Side-chain substitutions in an antibody Fv against an ArsR-type protein

The target was an HTH arsR-type domain-containing protein from the Terrabacteria group: MLNDNLFEVLAEPNRRTILDYLRVKECTVGEMVDLMQLSQPGVSKHLRILREAGLVSLRKEAQRHVYSLNAKPLEEIHDWLMPYRQFWTNKLDHLERLLDEDETP

The starting Fv, with its heavy chain (HC) and light chain (LC) each numbered sequentially: VH: QVQLVQSGAEVKKPGASVKVSCKASGYNFKYYIMNWMRQAPGQGLEWMGWIFALRNVTKYADKFQGRVTFTLDTSISTAYMELSRLRSDDTAVYYCARGASYYDPGDYWGQGTLVTVSS VL: DVVMTQSPLSLPVTLGQPASISCRSSQSLLSSNVSTYLHWYLQKPGQSPQLLIYKISNRASGVPDRFSGSGSGTDFTLKISRVEAEDVGVYYCMQDSYTGSTFGQGTKLEIK

All structures and binding effects described here were predicted by calculation, and none was measured.

The first step, HC L54Y in CDR-H2, ranked lower than the starting design. The leucine had rested against D20 in a target helix, whereas the tyrosine variant could not be placed reliably. A larger, more rigid side chain may fit poorly beside this helix. The starting design remained the template, meaning the best design so far, on which the next substitution was made.

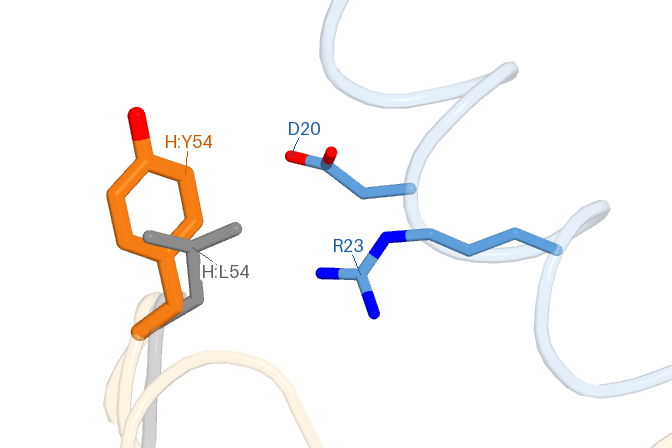
HC L54Y, with the old side chain in gray, the new one in orange and target D20 and R23 in blue. Here and below, any dashes link polar atoms that lie close in one sampled model; the text goes by what most predictions agree on, which may be fewer bonds.

LC V34A + S35P, in CDR-L1, gave a poorer predicted binder. Both original residues had made backbone hydrogen bonds, LC V34 to target R64 and LC S35 to target E31, and the serine also lay against target C27. The variant had no dependable pose. Proline lacks an amide hydrogen and restricts the backbone, so it could have disturbed a loop that bound through its main chain, although its effect cannot be separated from that of the alanine.

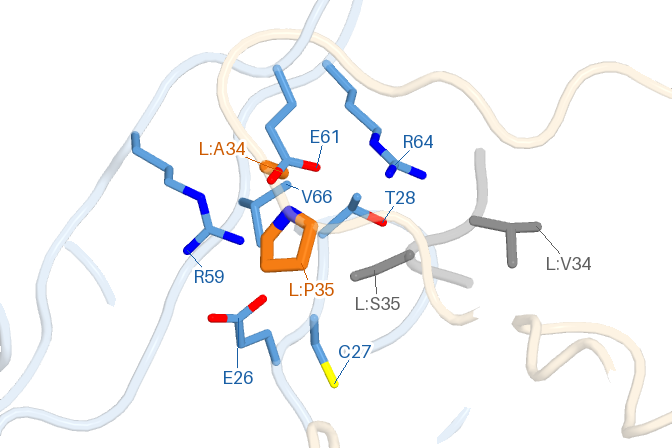
LC V34A + S35P laid onto the template's pose, with target residues including C27, T28 and R64.

With HC R55Y in CDR-H2, the modelled interface improved. The arginine had touched target T17, hydrogen bonded to it and formed a salt bridge with target D20. Tyrosine packed against both helix residues and hydrogen bonded to D20. The gain might reflect that packing or the removal of a long, flexible cation, since a salt bridge does not always repay the cost of ordering and desolvating its partners. This variant became the template.

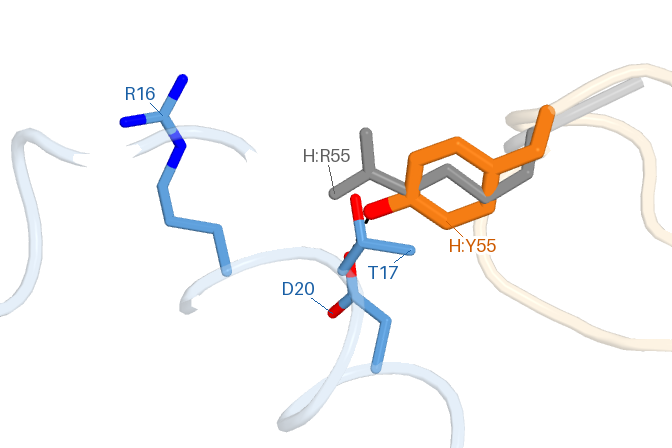
HC R55Y beside target R16, T17 and D20.

Predicted affinity was far lower after HC F52R, in the same loop. The phenylalanine had lain against target D20 and Y21, and with arginine there the calculation found no convincing arrangement of the complex. Although arginine could in principle pair with D20, the result suggests that this part of the helix is better served by a flat, nonpolar ring.

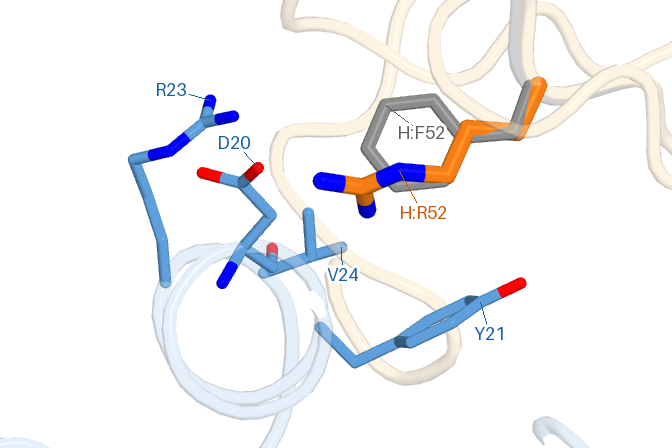
HC F52R laid onto the template's pose, with target D20, Y21, R23 and V24.

LC L30Q + Y98K was strongly disfavored by the calculation. LC L30, in CDR-L1, had only grazed target residues E61 to R64. LC Y98, in CDR-L3, had packed against target Y21, V24, K25, C27 and L35 and hydrogen bonded to the backbone of Y21. The variant's contacts could not be assigned with confidence. Putting a charge in place of so well surrounded a ring seems the likelier cause, but neither substitution was tried alone.

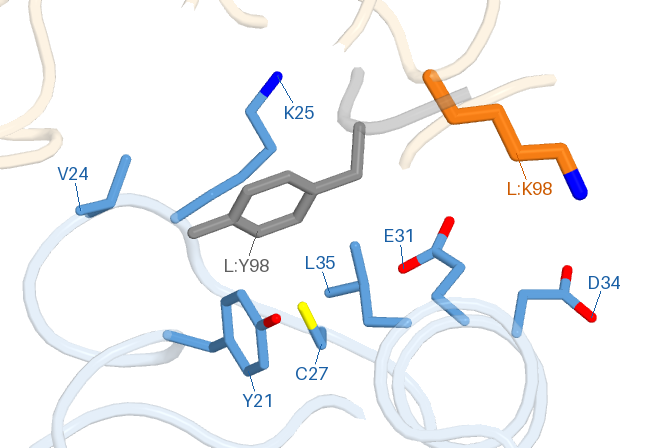
LC Y98K among target residues including Y21, V24, K25, C27 and L35.

HC Y31Q, in CDR-H1, left the ranking about the same. Glutamine kept the backbone hydrogen bond to target R23 and added packing and further hydrogen bonding with that residue. Elsewhere, HC I33 lost its contact with target V24, HC F52 lost its contact with target D20, and LC S35 lost a hydrogen bond to the backbone of target E26. Gains and losses may have cancelled, and the template kept its tyrosine.

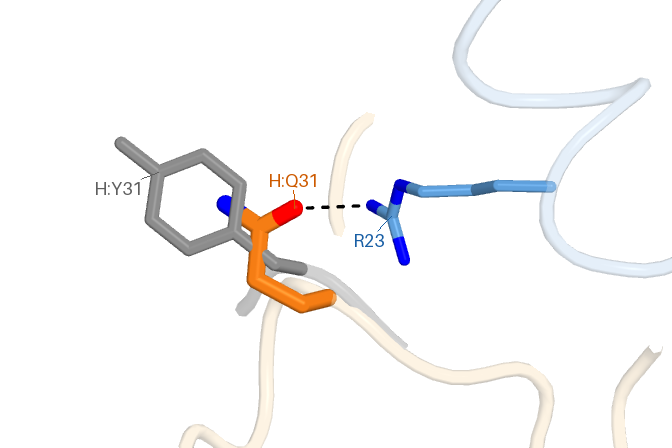
HC Y31Q next to target R23.

The step HC F52N ranked far below the template. The ring that had covered target D20 and Y21 gave way to a short polar amide, and no reliable pose emerged. Since both a long charged residue and a small neutral one had fared badly here, the loss of the phenylalanine's broad nonpolar face is the simplest reading.

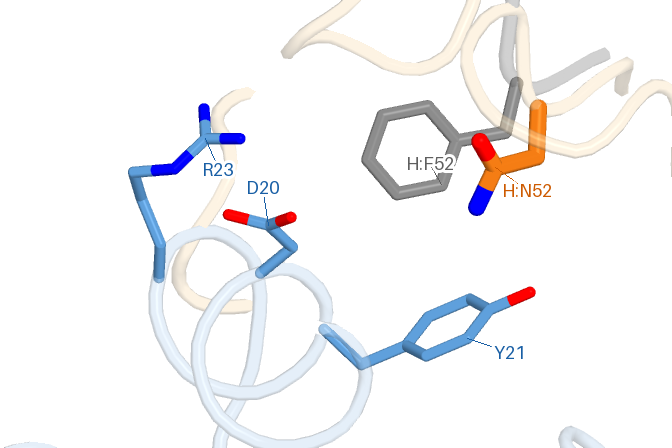
HC F52N laid onto the template's pose, with target D20, Y21 and R23.

LC D96S, in CDR-L3, produced a much poorer predicted binder. The aspartate had formed a salt bridge with K25 in a target loop, and the serine variant could not be positioned with any certainty. Serine is shorter and uncharged, so it cannot replace an ion pair. This salt bridge appeared to matter greatly, unlike the one given up at HC position 55.

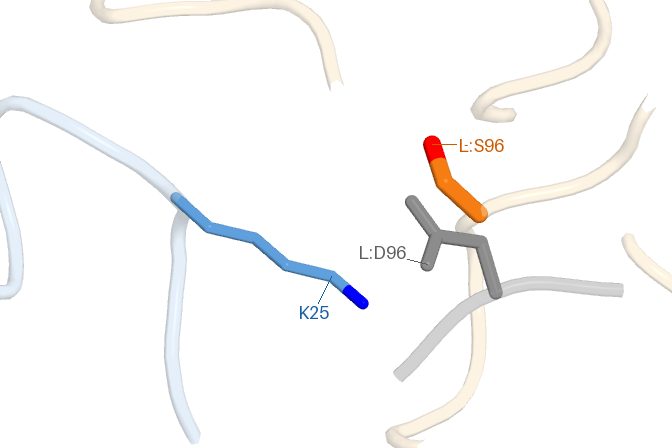
LC D96S with target K25.

The modelled interface deteriorated sharply with LC S32D + Y98R. LC S32, in CDR-L1, had only brushed target R64, while LC Y98 had occupied the patch around target Y21, C27 and L35. No trustworthy pose showed whether the new aspartate reached R64. As with lysine, a cation at LC position 98 accompanied a large loss, which points to that position without isolating it. The template was unchanged.

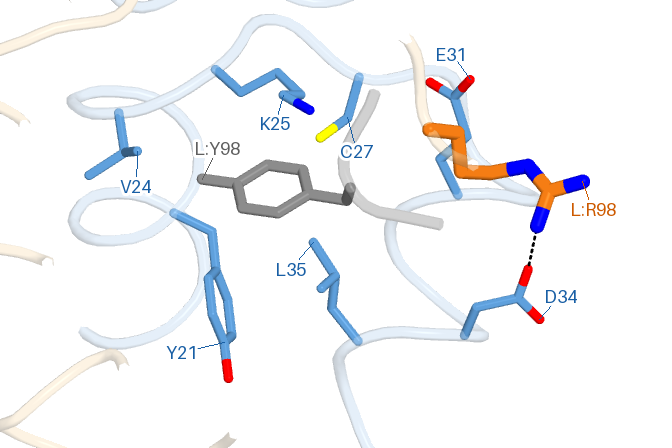
LC Y98R facing target residues including Y21, K25, C27, E31 and L35.

LC Y98W was favored by the calculation. Tryptophan retained the packing against target Y21, V24, K25, C27 and L35 and extended it to E31, while its hydrogen bond went to the backbone of target E26 instead of Y21. The larger indole probably covered this patch of helix and loop more fully while still offering a hydrogen bond donor. The substitution joined HC R55Y in the template.

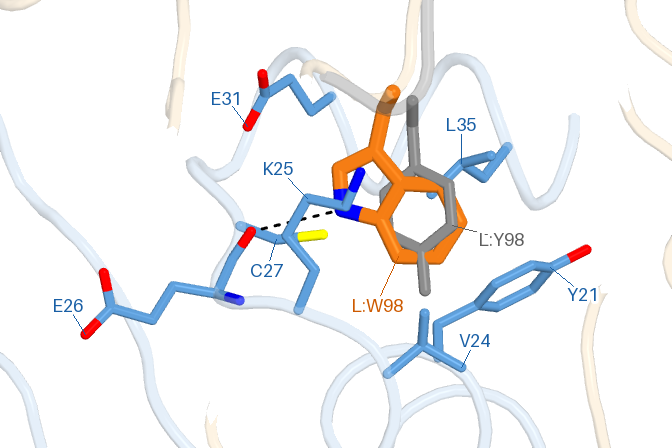
LC Y98W with target Y21, V24, K25, E26, C27, E31 and L35.

Predicted affinity was essentially unchanged by HC S101F in CDR-H3. Serine had made glancing contact with target R23 and V24, and phenylalanine merely skimmed R23. Added nonpolar bulk presumably earns little unless it finds a surface to lie against. The substitution was not carried forward.

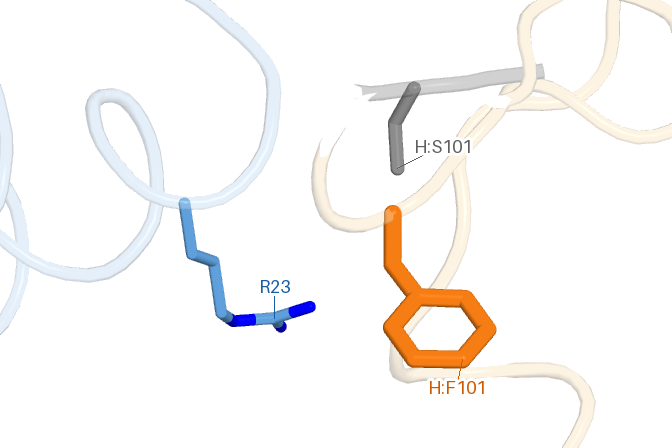
HC S101F near target R23, with the old binder laid onto the new pose.

LC W98L ranked much lower than the template. Leucine still reached target Y21, K25 and L35, but lost V24, C27, E31 and the hydrogen bond to the E26 backbone. Neighboring LC T99 picked up contacts with target E31, D34 and L35, which evidently did not compensate. Hydrophobic character alone thus seemed insufficient at a site where tyrosine and tryptophan had each supplied a broad ring and a polar group.

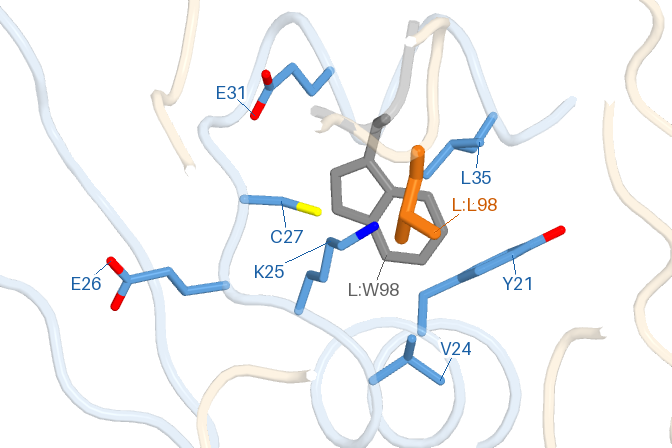
LC W98L among target residues including Y21, K25, E26 and L35.

HC Y102N + LC Y37E gave a better predicted binder. HC Y102, in CDR-H3, had lightly touched target V24 and E26, and the asparagine made no lasting contact. LC Y37, in CDR-L1, had packed against target K25 and E26 and hydrogen bonded to the E26 backbone, whereas the glutamate placed a negative charge near that acidic residue. HC F52 did gain packing against target V24, but the contacts do not explain the improvement, and neither substitution can be credited alone. Both entered the template.

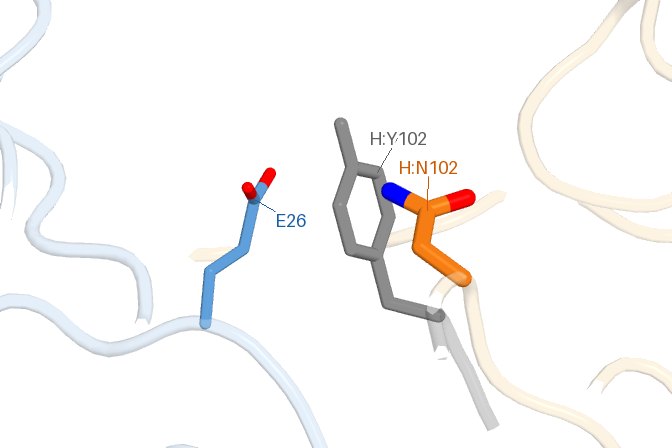
HC Y102N near target E26.

Made on this new template, LC W98L was again heavily disfavored. Leucine touched target K25, C27 and L35, giving up Y21, V24, E31 and the hydrogen bond to the E26 backbone. LC E37 gained a salt bridge with target K25, without rescuing the variant. The same result in two backgrounds strengthened the case for a large aromatic residue, and tryptophan stayed.

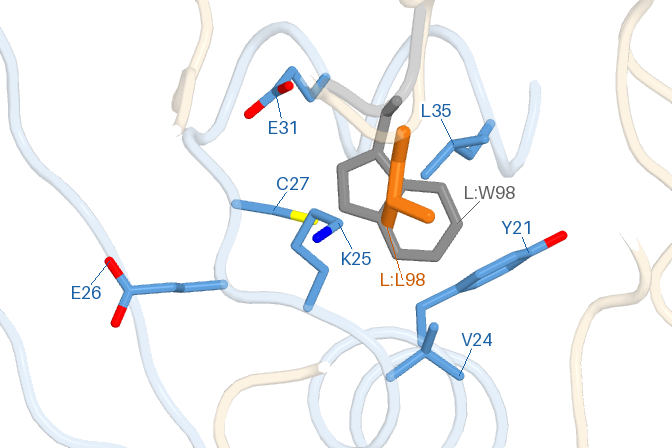
LC W98L with target residues including V24, K25, C27 and L35.

Predicted affinity fell with HC Y55K + LC L30K. In place of the tyrosine's packing and hydrogen bond, HC K55 formed a salt bridge with target D20, hydrogen bonded to T17 and packed against T17, D20 and Y21. LC K30 stayed peripheral, as the leucine had been, grazing target Q63 and R64, and HC Y31 gained packing against target R23. Richer contacts therefore did not ensure a higher rank. Desolvating HC K55 or bringing LC K30 near an arginine could each have been costly, and neither was kept.

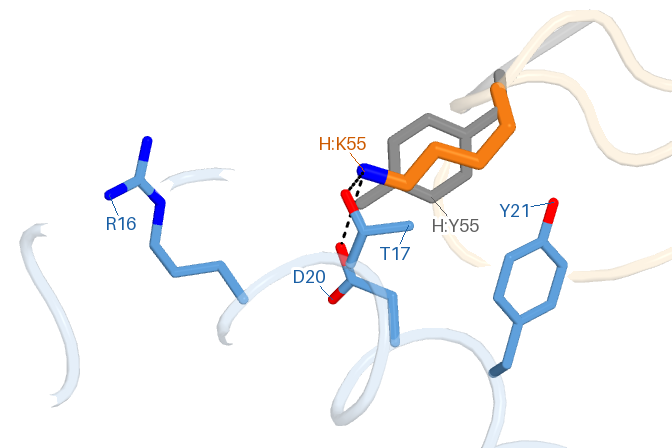
HC Y55K beside target R16, T17, D20 and Y21.

HC Y55R + LC L29H ranked below the template. Arginine recovered its original hydrogen bond to target T17 and salt bridge with D20, but lacked the tyrosine's packing against D20. In CDR-L1, LC H29 preserved the leucine's backbone hydrogen bond to target R64, and HC Y31 again gained contact with target R23. The loss agreed with the earlier direct comparison of arginine and tyrosine, although the histidine may have contributed.

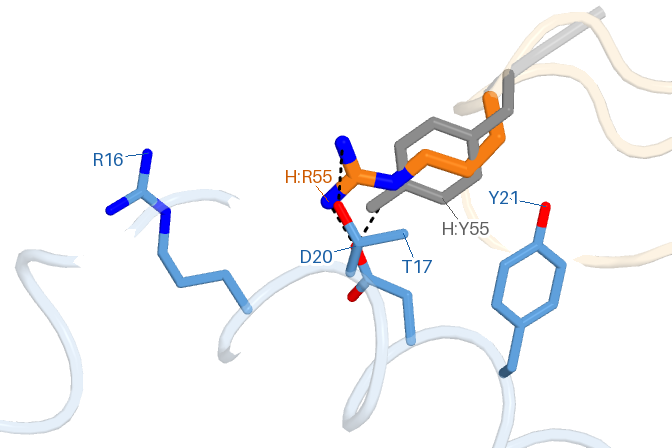
HC Y55R with target R16, T17, D20 and Y21.

HC Y55D ranked about level with the template. Aspartate gave up the tyrosine's contacts with target T17 and D20 and hydrogen bonded to target Y21, while HC Y31 gained packing against D20. A ring was thus not essential here, and avoiding a positive charge may have mattered more, perhaps because target R16 lay nearby. The template retained tyrosine.

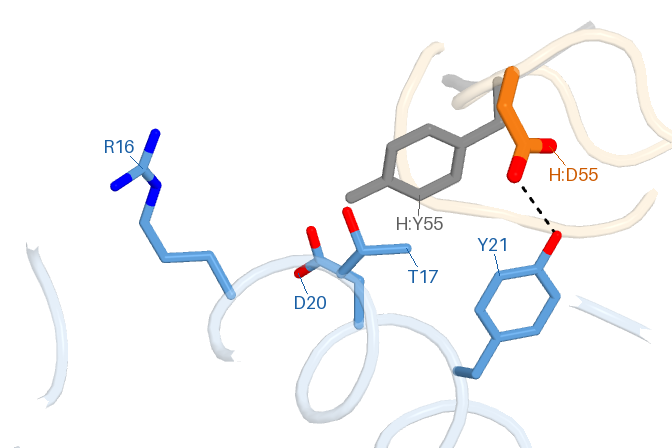
HC Y55D near target R16, T17, D20 and Y21.

The best design overall carried HC R55Y + HC Y102N + LC Y37E + LC Y98W. It ranked far higher than the starting design, and its interface was predicted with moderate confidence.

Its sequence was: VH: QVQLVQSGAEVKKPGASVKVSCKASGYNFKYYIMNWMRQAPGQGLEWMGWIFALYNVTKYADKFQGRVTFTLDTSISTAYMELSRLRSDDTAVYYCARGASNYDPGDYWGQGTLVTVSS VL: DVVMTQSPLSLPVTLGQPASISCRSSQSLLSSNVSTELHWYLQKPGQSPQLLIYKISNRASGVPDRFSGSGSGTDFTLKISRVEAEDVGVYYCMQDSWTGSTFGQGTKLEIK

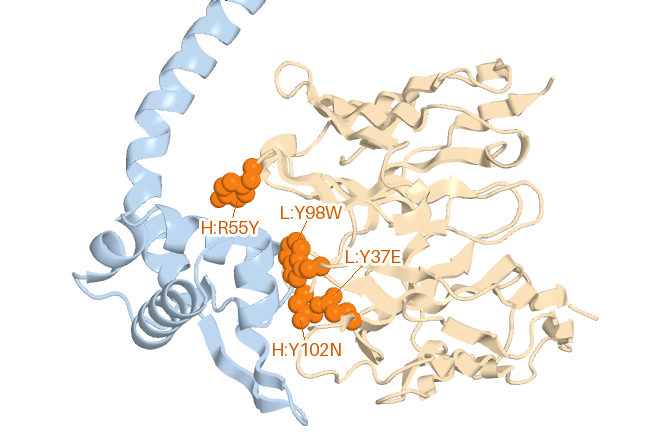
The whole final complex, with the target in pale blue, the binder in pale orange and the side chains that differ from the start as orange spheres.

Taken together, the predictions favored a binder built on two aromatic contacts and a salt bridge. LC position 98 did best with tryptophan, spread across target Y21, V24, K25, C27, E31 and L35 and hydrogen bonded to the E26 backbone. HC position 52 favored phenylalanine against target D20, Y21 and V24, and LC position 96 favored aspartate opposite target K25. Around these, the calculation preferred leucine to tyrosine at HC position 54, and tyrosine at HC position 55, where aspartate did about as well. HC N102 and LC E37 were favored as a pair, for reasons that remained unclear, while HC positions 31 and 101 each tolerated the replacement tried.

The predictions argued most strongly against leucine at LC position 98, arginine or asparagine at HC position 52, and removing the charge of LC D96. They also discouraged a cation at HC position 55, despite the neighboring target D20. On the weaker evidence of paired substitutions, they favored keeping positive charge out of LC position 98 and proline out of the CDR-L1 stretch whose backbone bonded to target E31 and R64.